# An antibody Fv against the DsbD N-terminal domain

The starting design is an antibody Fv that sits across strands and loops of the N-terminal domain-containing thiol:disulfide interchange protein DsbD from Polyangiaceae. All structures and binding outcomes here are computed, not measured.

Target sequence: MNHAPSHWNRLSPLALAALTLAAAAGCTPSEAATPPAAEAESAAAPAKGPKVDTETYVMEMKPTKKYKAGQEDTVEVTLIPKAPYHINDKYPIKFKPTDPAPDGIKYTKAVLKKEDGAVDDKKAVFKVPFVAAKAGQAKVSGVLYMSVCSDANCIMDKQELEANVDVE

Starting design: VH: EVQLVESGAEVKKPGSSVKVSCKASGGTFSPGDISWVRQAPGQGLEWMGRIDLYNGKTRYAQKFQGRVTITADESTSTAYMELSSLRSEDTAVYYCARGPGGDWFIRLAYWGQGTTVTVSS VL: QSALTQPASVSGSLGQSVTISCTGTSSNIGDYMPVSWYQQHPGKAPNLMIYDDTRASGVSNRFSGSKSGNTASLTISGLQAEDEADYYCSSLDIETDTVFGGGTKLTVL

A model of the two together, with the target as the first chain:
């Protein structure tokens, strides 16, 4: 409970929380000037990605081929817990493709539940059906809802995944 | 067998804070969660939040975000709920509750006896 | 107030059956989240009765739970006087975590 130093707690106590530029020339690398640089994350929010890697699990969306326009096919979504965590068999794991679908993409299942995937305590795999209307690059996306447990706790989480697919 | 014993009744003035304790015994304190649920007179159950006793992470109902703080002390097997900026509508019975260790955070098999908090001027 | 909708009251005669409904949304019960049912007698803490279709330890088989779509149901058969109480459903909402219904007062006639 009170055990792990989070990554967040690794910031050293920089002496000057308020940024003062009085000594800017004195070989003070801009660490003291990392300012509200923590707030520099006010830049655009991180883009959605095909992979989410946390302390307790890894999720990934992977295209499996170069797809053909107009043909239903699948993209693969995986969840792999990190030891000592396992997939919580009491949680209704599911993948929900983005709704409404973006122009040029049709998802042919509104939700993929546990029975629509290959799910055991070590891995979950969903083959997510879609149709891309036109050749070129398209994006497929959705949210994986999941839970992983260890002897110490259970985590309930959701993560948005997005991947580029090549269509011919 | 798991037992949850809460601190005694409190009478508070508006604008003050209250901190209710919940001492667990008869089982292992961690792992699992402790949840806090309140019930105003004649009203239903209202979830306030929970703490994951393993990693210390909390989740709060939006209604209480910013006013509630849930903490735990493993060395004393005690969880705490502090509610600040009290108003008369915070008059309620405050319960702590938990599921079996390693279980999900919704199956609340064990409940404290409830702590009556009265907010009046 | 409550994310789950229950009737304010239901009644039934001794020995009969009643069903208490609990209607959520596509973000909780409609999203296949588990449902718990609690019984509360006046002045007492709630007592877990059902977790989805599984009865808590010591709970009579007169109590059963089910769900379909956005709605969960608690059915109590063979009504007895001690069944007169308030009943609350609860579920998970992935966005807002734990949610409770507003409660149903059961009167045994």
């Amino acid at each position: 409970m009170n055990h792990a130093p989070s990554h967040w707690n690794r910031l050293s106590p920089l002496a000057l929380a308020a940024l003062t530029l009085a000594a800017a020339a004195g070989c003070t690398p801009s660490e003291a000037a990392t300012p509200p640089a923590a707030e520099a994350e006010s830049a655009a929010a991180p883009a959605k990605g095909p992979k989410v890697d946390t302390e307790t699990y890894v999720m990934e969306m992977k295209p499996t081929k170069k797809y053909k326009a107009g043909q239903e096919d699948t993209v693969e979504v995986t969840l792999i817990p990190k030891a000592p965590y396992h997939i919580n068999d009491k949680y209704p794991i599911k993948f929900k493709p983005t709704d409404p679908a973006p122009d040029g993409i049709k998802y042919t299942k509104a939700v993929l539940k546990k029975e629509d995937g290959a799910v055991d305590d070590k891995k979950a795999v969903f083959k997510v059906p879609f149709v891309a209307a036109k050749a070129g690059q398209a994006k497929v996306s959705g949210v994986l809802y999941m839970s992983v447990c260890s002897d110490a706790n259970c985590i309930m989480d959701k993560q948005e995944l997005e991947a580029n697919v090549d269509v011919e | 067998e798991v037992q949850l014993v809460e601190s005694g009744a409190e009478v508070k003035k508006p604008g003050s804070s209250v901190k209710v304790s919940c001492k667990a015994s008869g089982g292992t304190f961690s792992p699992g969660d402790i949840s806090w649920v309140r019930q105003a007179p004649g009203q239903g159950l209202e979830w306030m939040g929970r703490i994951d006793l393993y990693n210390g992470k909390t989740r709060y109902a939006q209604k209480f975000q910013g006013r509630v703080t849930i903490t735990a002390d493993e060395s004393t097997s005690t969880a705490y709920m502090e509610l600040s900026s009290l108003r008369s509508e915070d008059t309620a019975v405050y319960y702590c509750a938990r599921g079996p260790g390693g279980d999900w955070f919704i199956r609340l098999a064990y409940w404290g006896q409830g702590t009556t908090v009265t907010v009046s001027s | 107030q409550s994310a789950l909708t229950q009737p304010a009251s239901v009644s039934g005669s001794l020995g009969q059956s009643v069903t208490i409904s609990c209607t959520g949304t596509s973000s909780n019960i409609g999203d296949y989240m588990p449902v718990s049912w609690y019984q509360q007698h006046p002045g007492k803490a709630p007592n877990l009765m059902i977790y989805d279709d599984t009865r808590a330890s010591g709970v009579s088989n007169r109590f059963s739970g089910s769900k379909s779509g956005n709605t969960a149901s608690l059915t109590i058969s063979g009504l007895q006087a001690e069944d007169e109480a308030d009943y609350y459903c609860s579920s998970l909402d992935i966005e807002t975590d734990t949610v409770f219904g507003g409660g149903t007062k059961l009167t045994v006639l």

Numbering is sequential along each chain. Heavy-chain CDR-H1 and CDR-H2 meet target A152 and N153, while CDR-H3 reaches the target's N88–P92 loop and M156. The light chain shares that surface and forms salt bridges with target K96 and K158. Each round is compared with the parent, the best design so far, and its replacements carry forward only if it outperforms that parent.

## The target's lysines and the A152–N153 patch

Round 1. What do light-chain Y32D and T54K do?

Result: The variant matches the parent in silico. In CDR-L1, Y32 lies against target K94 and K113, whereas the shorter aspartate meets target P92 in a shifted pose. Position 54 makes no lasting contact either way.

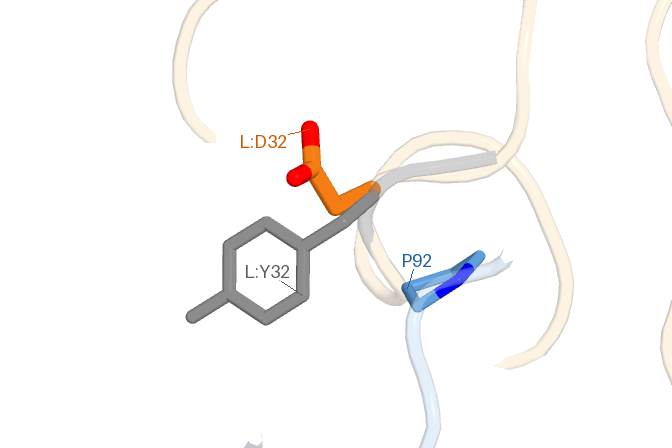
Light-chain Y32D near target P92, with the old side chain gray, the new one orange and target residues blue. Throughout, dashed lines are the polar contacts of just the one model drawn; the text goes by what most predictions agree on, which may be fewer bonds.

Round 2. How does heavy-chain Y54F fare with light-chain E95Y?

Result: It underperforms by a wide margin in silico. The parent's Y54 rests on target A152 and N153, and its E95 pairs with target K158. Losing a hydroxyl or a negative charge could matter, but the variant has no reliable pose to tell which.

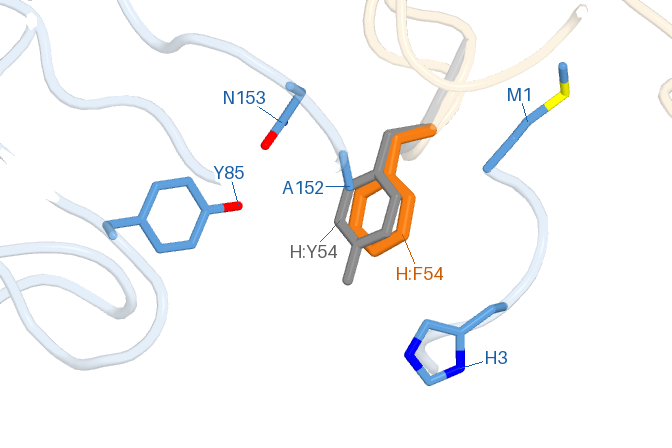
Heavy-chain Y54F with target Y85, A152 and N153.

Round 3. What about heavy-chain Y54S with light-chain D31G?

Result: In silico, the pair underperforms. Serine removes the ring covering target A152 and N153, and glycine removes the carboxylate paired with target K96. Either loss may contribute, though the new placement is uncertain.

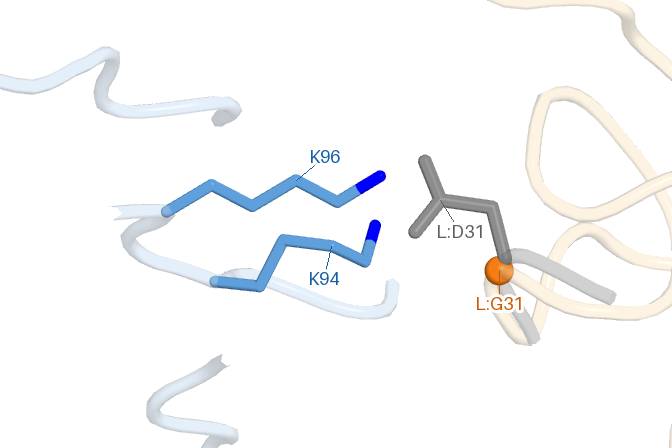
Light-chain D31G with target K94 and K96.

## Around target Y91, P92 and M156

Round 4. What follows from light-chain M33F alone?

Result: This replacement underperforms in silico. The flexible CDR-L1 methionine fits against target Y91, where a rigid ring may be too bulky. No dependable pose confirms this.

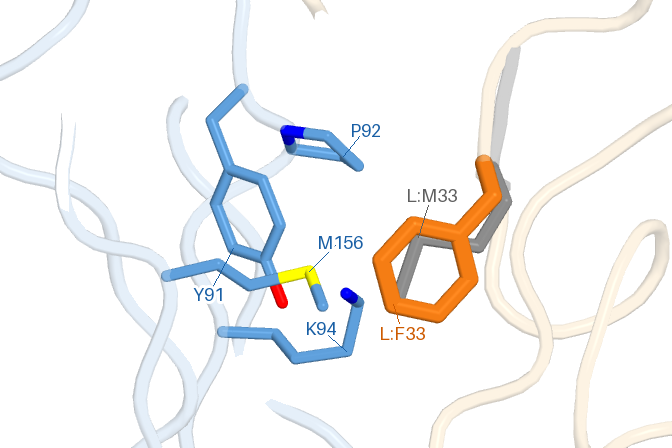
Light-chain M33F among target Y91, P92, K94 and M156.

Round 5. How does heavy-chain F105Y compare?

Result: Tyrosine underperforms phenylalanine in silico. F105 in CDR-H3 contacts target M156, and an added hydroxyl plausibly suits that nonpolar neighbour poorly. The variant's own contacts are unresolved.

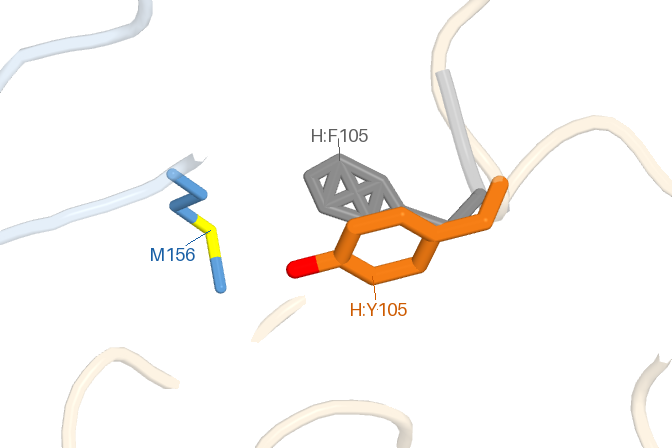
Heavy-chain F105Y beside target M156.

Round 6. What happens with heavy-chain F105M and light-chain D31Y?

Result: Together they underperform severely in silico. Both the ring against target M156 and the charge facing target K96 disappear. No clear pose emerges, and the two effects cannot be separated.

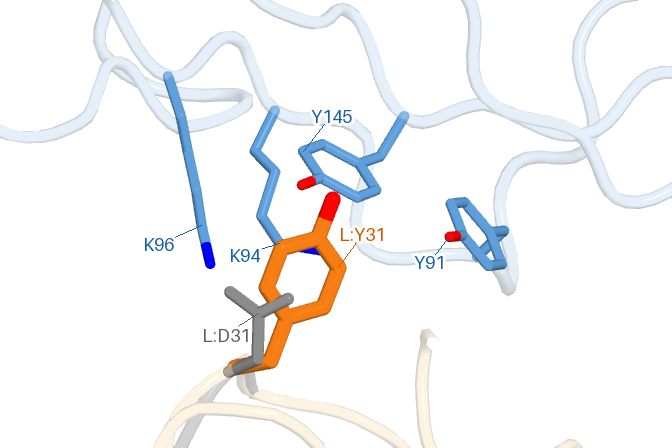
Light-chain D31Y with target Y91, K94, K96 and Y145.

Round 7. Where do heavy-chain N55Y and light-chain P34R leave the design?

Result: It greatly underperforms the parent in silico. N55 only grazes target N153 and I155, while P34 rests against target P92. Both new side chains are larger and might crowd the interface, but the variant cannot be placed reliably.

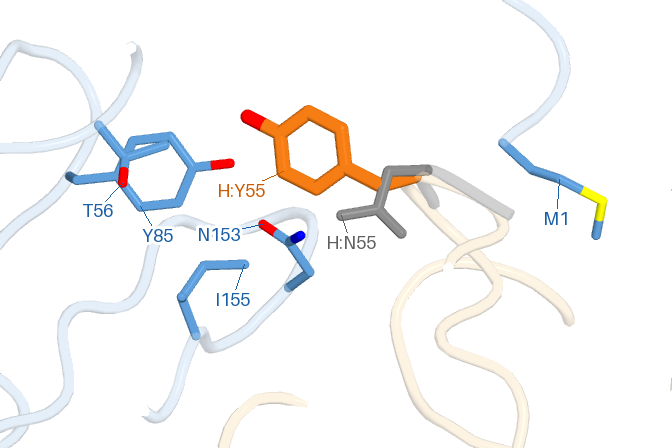
Heavy-chain N55Y with target Y85, N153 and I155.

## CDR-L1 and the heavy-chain loops

Round 8. What is the effect of heavy-chain L53A with light-chain Y32D?

Result: Performance in silico is about level with the parent. Position 53 has no persistent contact before or after. In a different pose, light-chain D32 brushes target P92, so the tyrosine's packing against target K94 and K113 again seems dispensable.

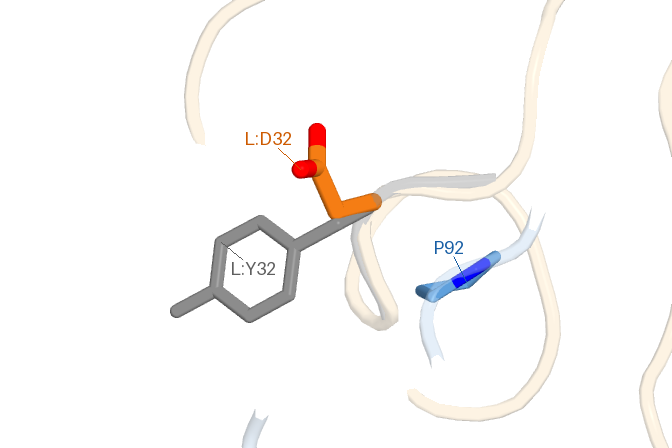
Light-chain Y32D beside target P92.

Round 9. And heavy-chain L53I with heavy-chain D103Q?

Result: This combination underperforms heavily in silico. L53 makes no stable contact, D103 only skims target C154, and the variant's pose is uncertain. The contacts do not explain the loss.

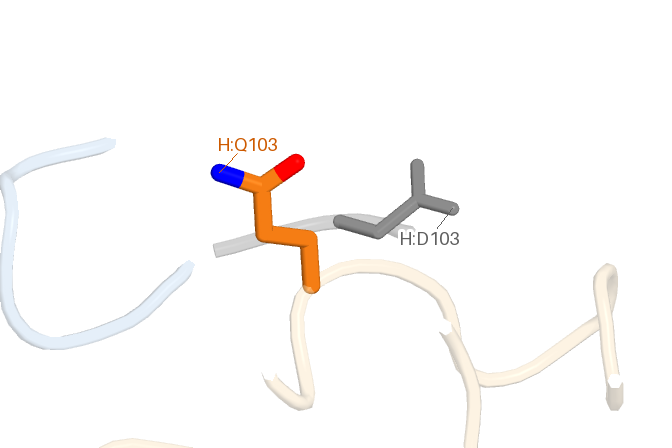
Heavy-chain D103Q, with no target residue near enough to draw.

Round 10. How do heavy-chain G101P and light-chain Y32G fare?

Result: They outperform the parent by a wide margin in silico, and both carry forward. P101 lightly touches target D151, where glycine had no steady contact. Light-chain G32 gives up the tyrosine's lysine contacts and grazes target P92. As the pose shifts, light-chain M33 gains packing against P92, while light-chain D31 loses its backbone hydrogen bond to target K94 and its bridge to K96. Proline may stiffen CDR-H3 and glycine may let CDR-L1 settle, but neither can be credited alone.

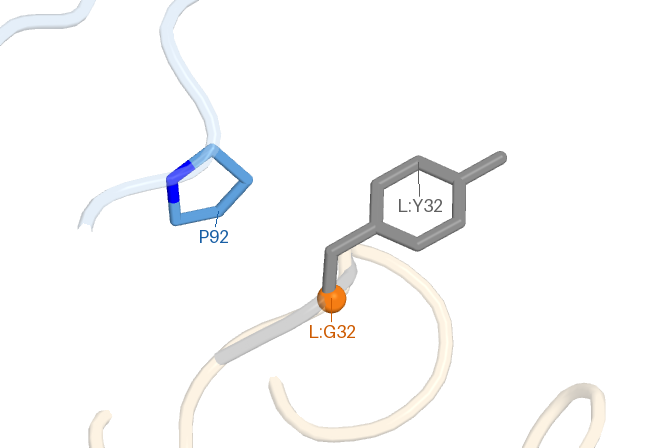
Light-chain Y32G beside target P92.

## Along target D151 to C154

Round 11. What do heavy-chain Y54N and D103K do?

Result: The variant underperforms its new parent in silico. Asparagine barely reaches target N153, whereas tyrosine covered both it and A152, and heavy-chain D52 loses its hydrogen bond to N153. Position 103 still skims target C154. Reduced packing is a plausible cause, although the charge reversal may also count.

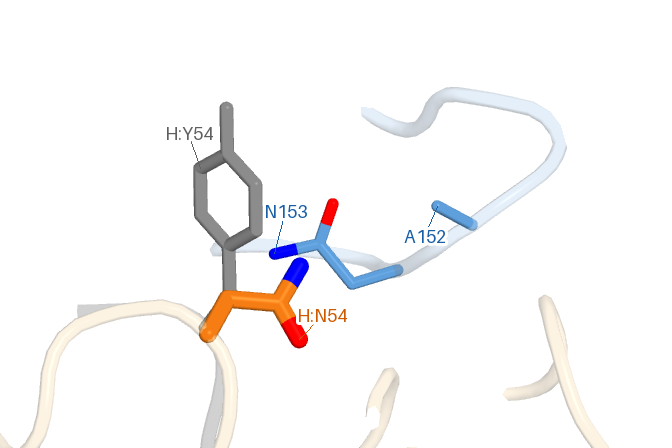
Heavy-chain Y54N with target A152 and N153.

Round 12. How does heavy-chain G102V with light-chain E95W compare?

Result: It underperforms in silico. G102 makes a backbone-to-backbone hydrogen bond with target D151, which dwindles to a glancing contact with valine, perhaps because a branched residue restricts the loop. Tryptophan lies against target K158 but cannot reproduce glutamate's salt bridge. Either loss could be responsible.

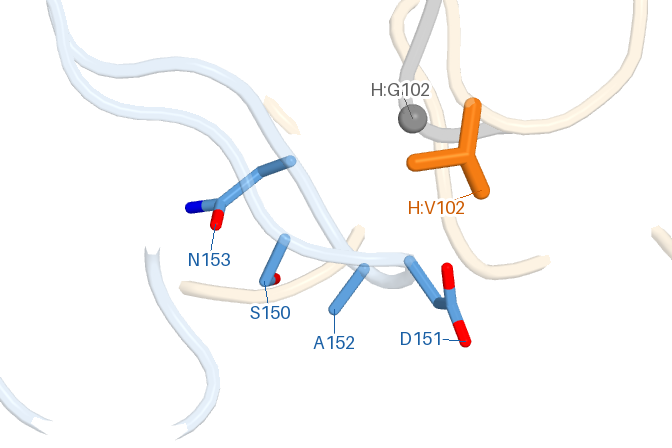
Heavy-chain G102V with target S150, D151, A152 and N153.

Round 13. What comes of heavy-chain Y54G with light-chain G32D?

Result: In silico, the design underperforms sharply. Glycine at 54 loses the packing against target A152 and N153, while light-chain position 32 stays in marginal contact with target P92. This points toward the missing ring without isolating it.

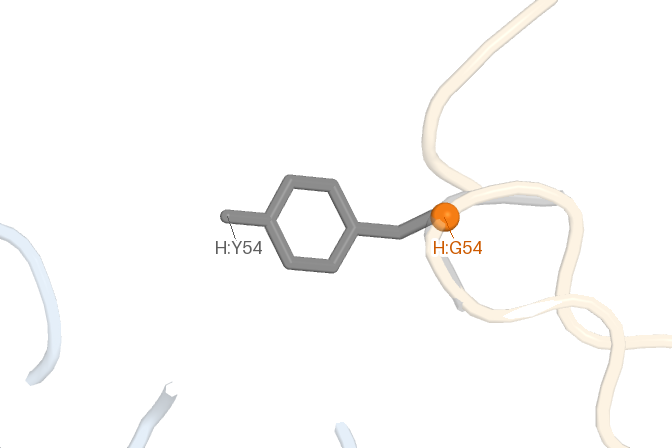
Heavy-chain Y54G, with no target residue close enough to show.

Round 14. What about heavy-chain G32W alone?

Result: Tryptophan underperforms glycine in silico. This CDR-H1 glycine just touches target A152, but the large indole finds no steady partner and the pose shifts. The spot probably favors a small residue.

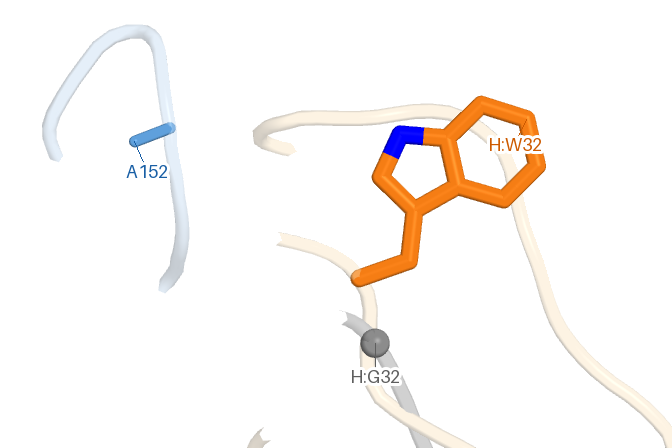
Heavy-chain G32W near target A152.

## The target's N88–P92 loop and A152

Round 15. What happens with heavy-chain W104Y and light-chain M33V?

Result: The pair outperforms the parent in silico and is kept. Tyrosine retains tryptophan's packing against target K90 and Y91 and adds N88. Valine releases target Y91 but stays on P92. The shifted pose also brings heavy-chain F105 onto target C154, light-chain D31 onto target P92 and light-chain P34 onto target K90. Less bulk may allow a closer fit.

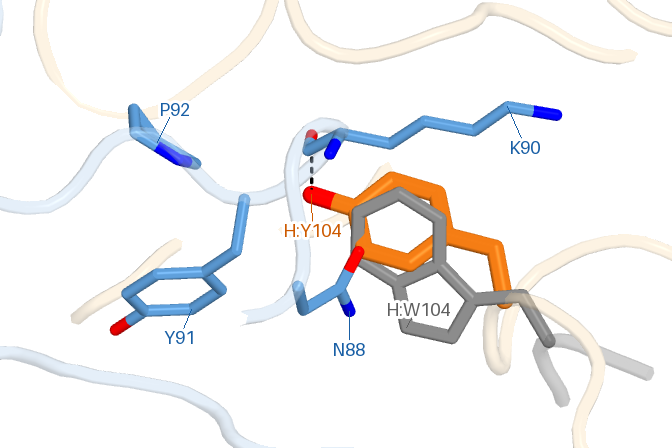
Heavy-chain W104Y with target N88, K90, Y91 and P92.

Round 16. What does the reversal, heavy-chain Y104W, do?

Result: The variant roughly ties the parent in silico, so Y104 stays. Tryptophan keeps target K90 and Y91 and trades N88 for C154. Either ring appears to serve, which suggests that light-chain M33V supplies much of the previous gain.

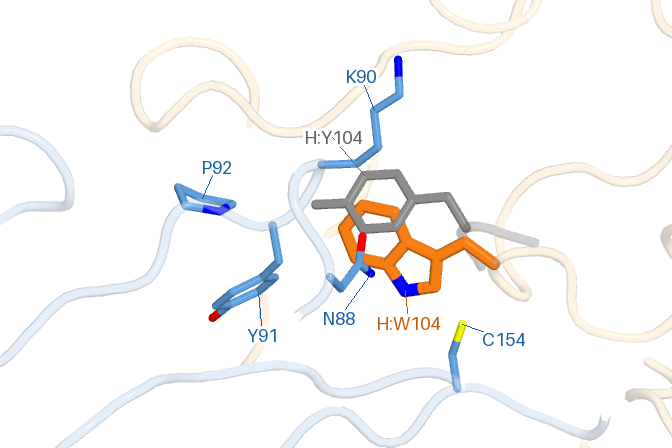
Heavy-chain Y104W with target N88, K90, Y91, P92 and C154.

Round 17. How does heavy-chain P31A fare?

Result: Alanine outperforms proline in silico and is retained. Both lie against target A152, but that residue's backbone hydrogen bond moves from heavy-chain G102 to heavy-chain G32, and light-chain E95 loses a salt bridge to target K96. Removing proline's constraint may let CDR-H1 align better with the target backbone.

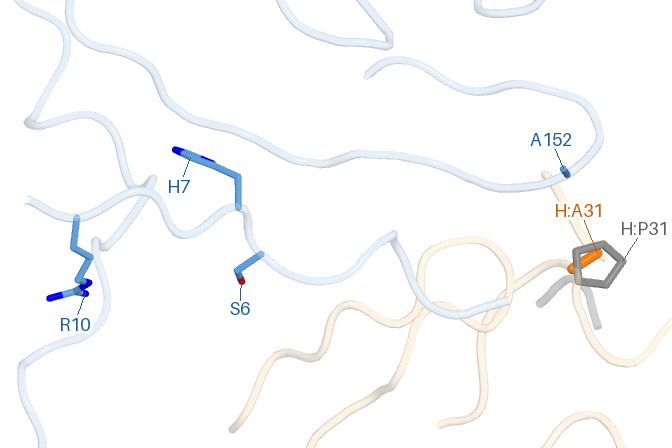
Heavy-chain P31A with target S6, H7, R10 and A152.

## The whole interface

The best design comes from round 17 and far outperforms the start in silico, with a confidently predicted interface. It carries heavy-chain P31A, G101P and W104Y, and light-chain Y32G and M33V.

Final design: VH: EVQLVESGAEVKKPGSSVKVSCKASGGTFSAGDISWVRQAPGQGLEWMGRIDLYNGKTRYAQKFQGRVTITADESTSTAYMELSSLRSEDTAVYYCARGPPGDYFIRLAYWGQGTTVTVSS VL: QSALTQPASVSGSLGQSVTISCTGTSSNIGDGVPVSWYQQHPGKAPNLMIYDDTRASGVSNRFSGSKSGNTASLTISGLQAEDEADYYCSSLDIETDTVFGGGTKLTVL

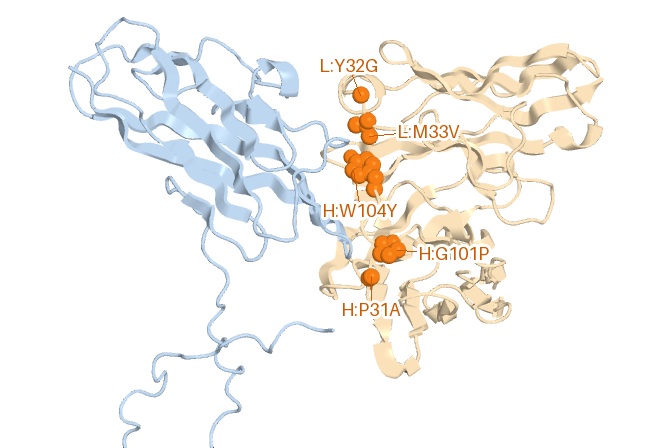
The final complex, with the target pale blue, the binder pale orange and side chains that differ from the start as orange spheres.

At target A152 and N153, the predictions favor small residues at heavy-chain 31 and 32, a hydrogen-bonding aspartate at 52 and tyrosine at 54. Every variant lacking that tyrosine underperforms in silico, though each has a second replacement. In CDR-H3, they favor tyrosine or tryptophan at 104 against target Y91, and phenylalanine at 105 against target C154 and M156.

On the light chain, the favored design sets compact V33 against target P92 and P34 against target K90, with nonpolar L92 and I94 around target Y91. Acidic side chains face the lysines: light-chain D31 pairs with target K94 and K113, and light-chain E95 with target K158. Heavy-chain P101 and light-chain G32 are favored as a pair.

The predictions argue against large rings at heavy-chain 32 or light-chain 33, and against a hydroxyl on heavy-chain F105. Less directly, paired replacements caution against removing the acids at light-chain 31 and 95, replacing heavy-chain G102 or D103, or enlarging heavy-chain N55 and light-chain P34.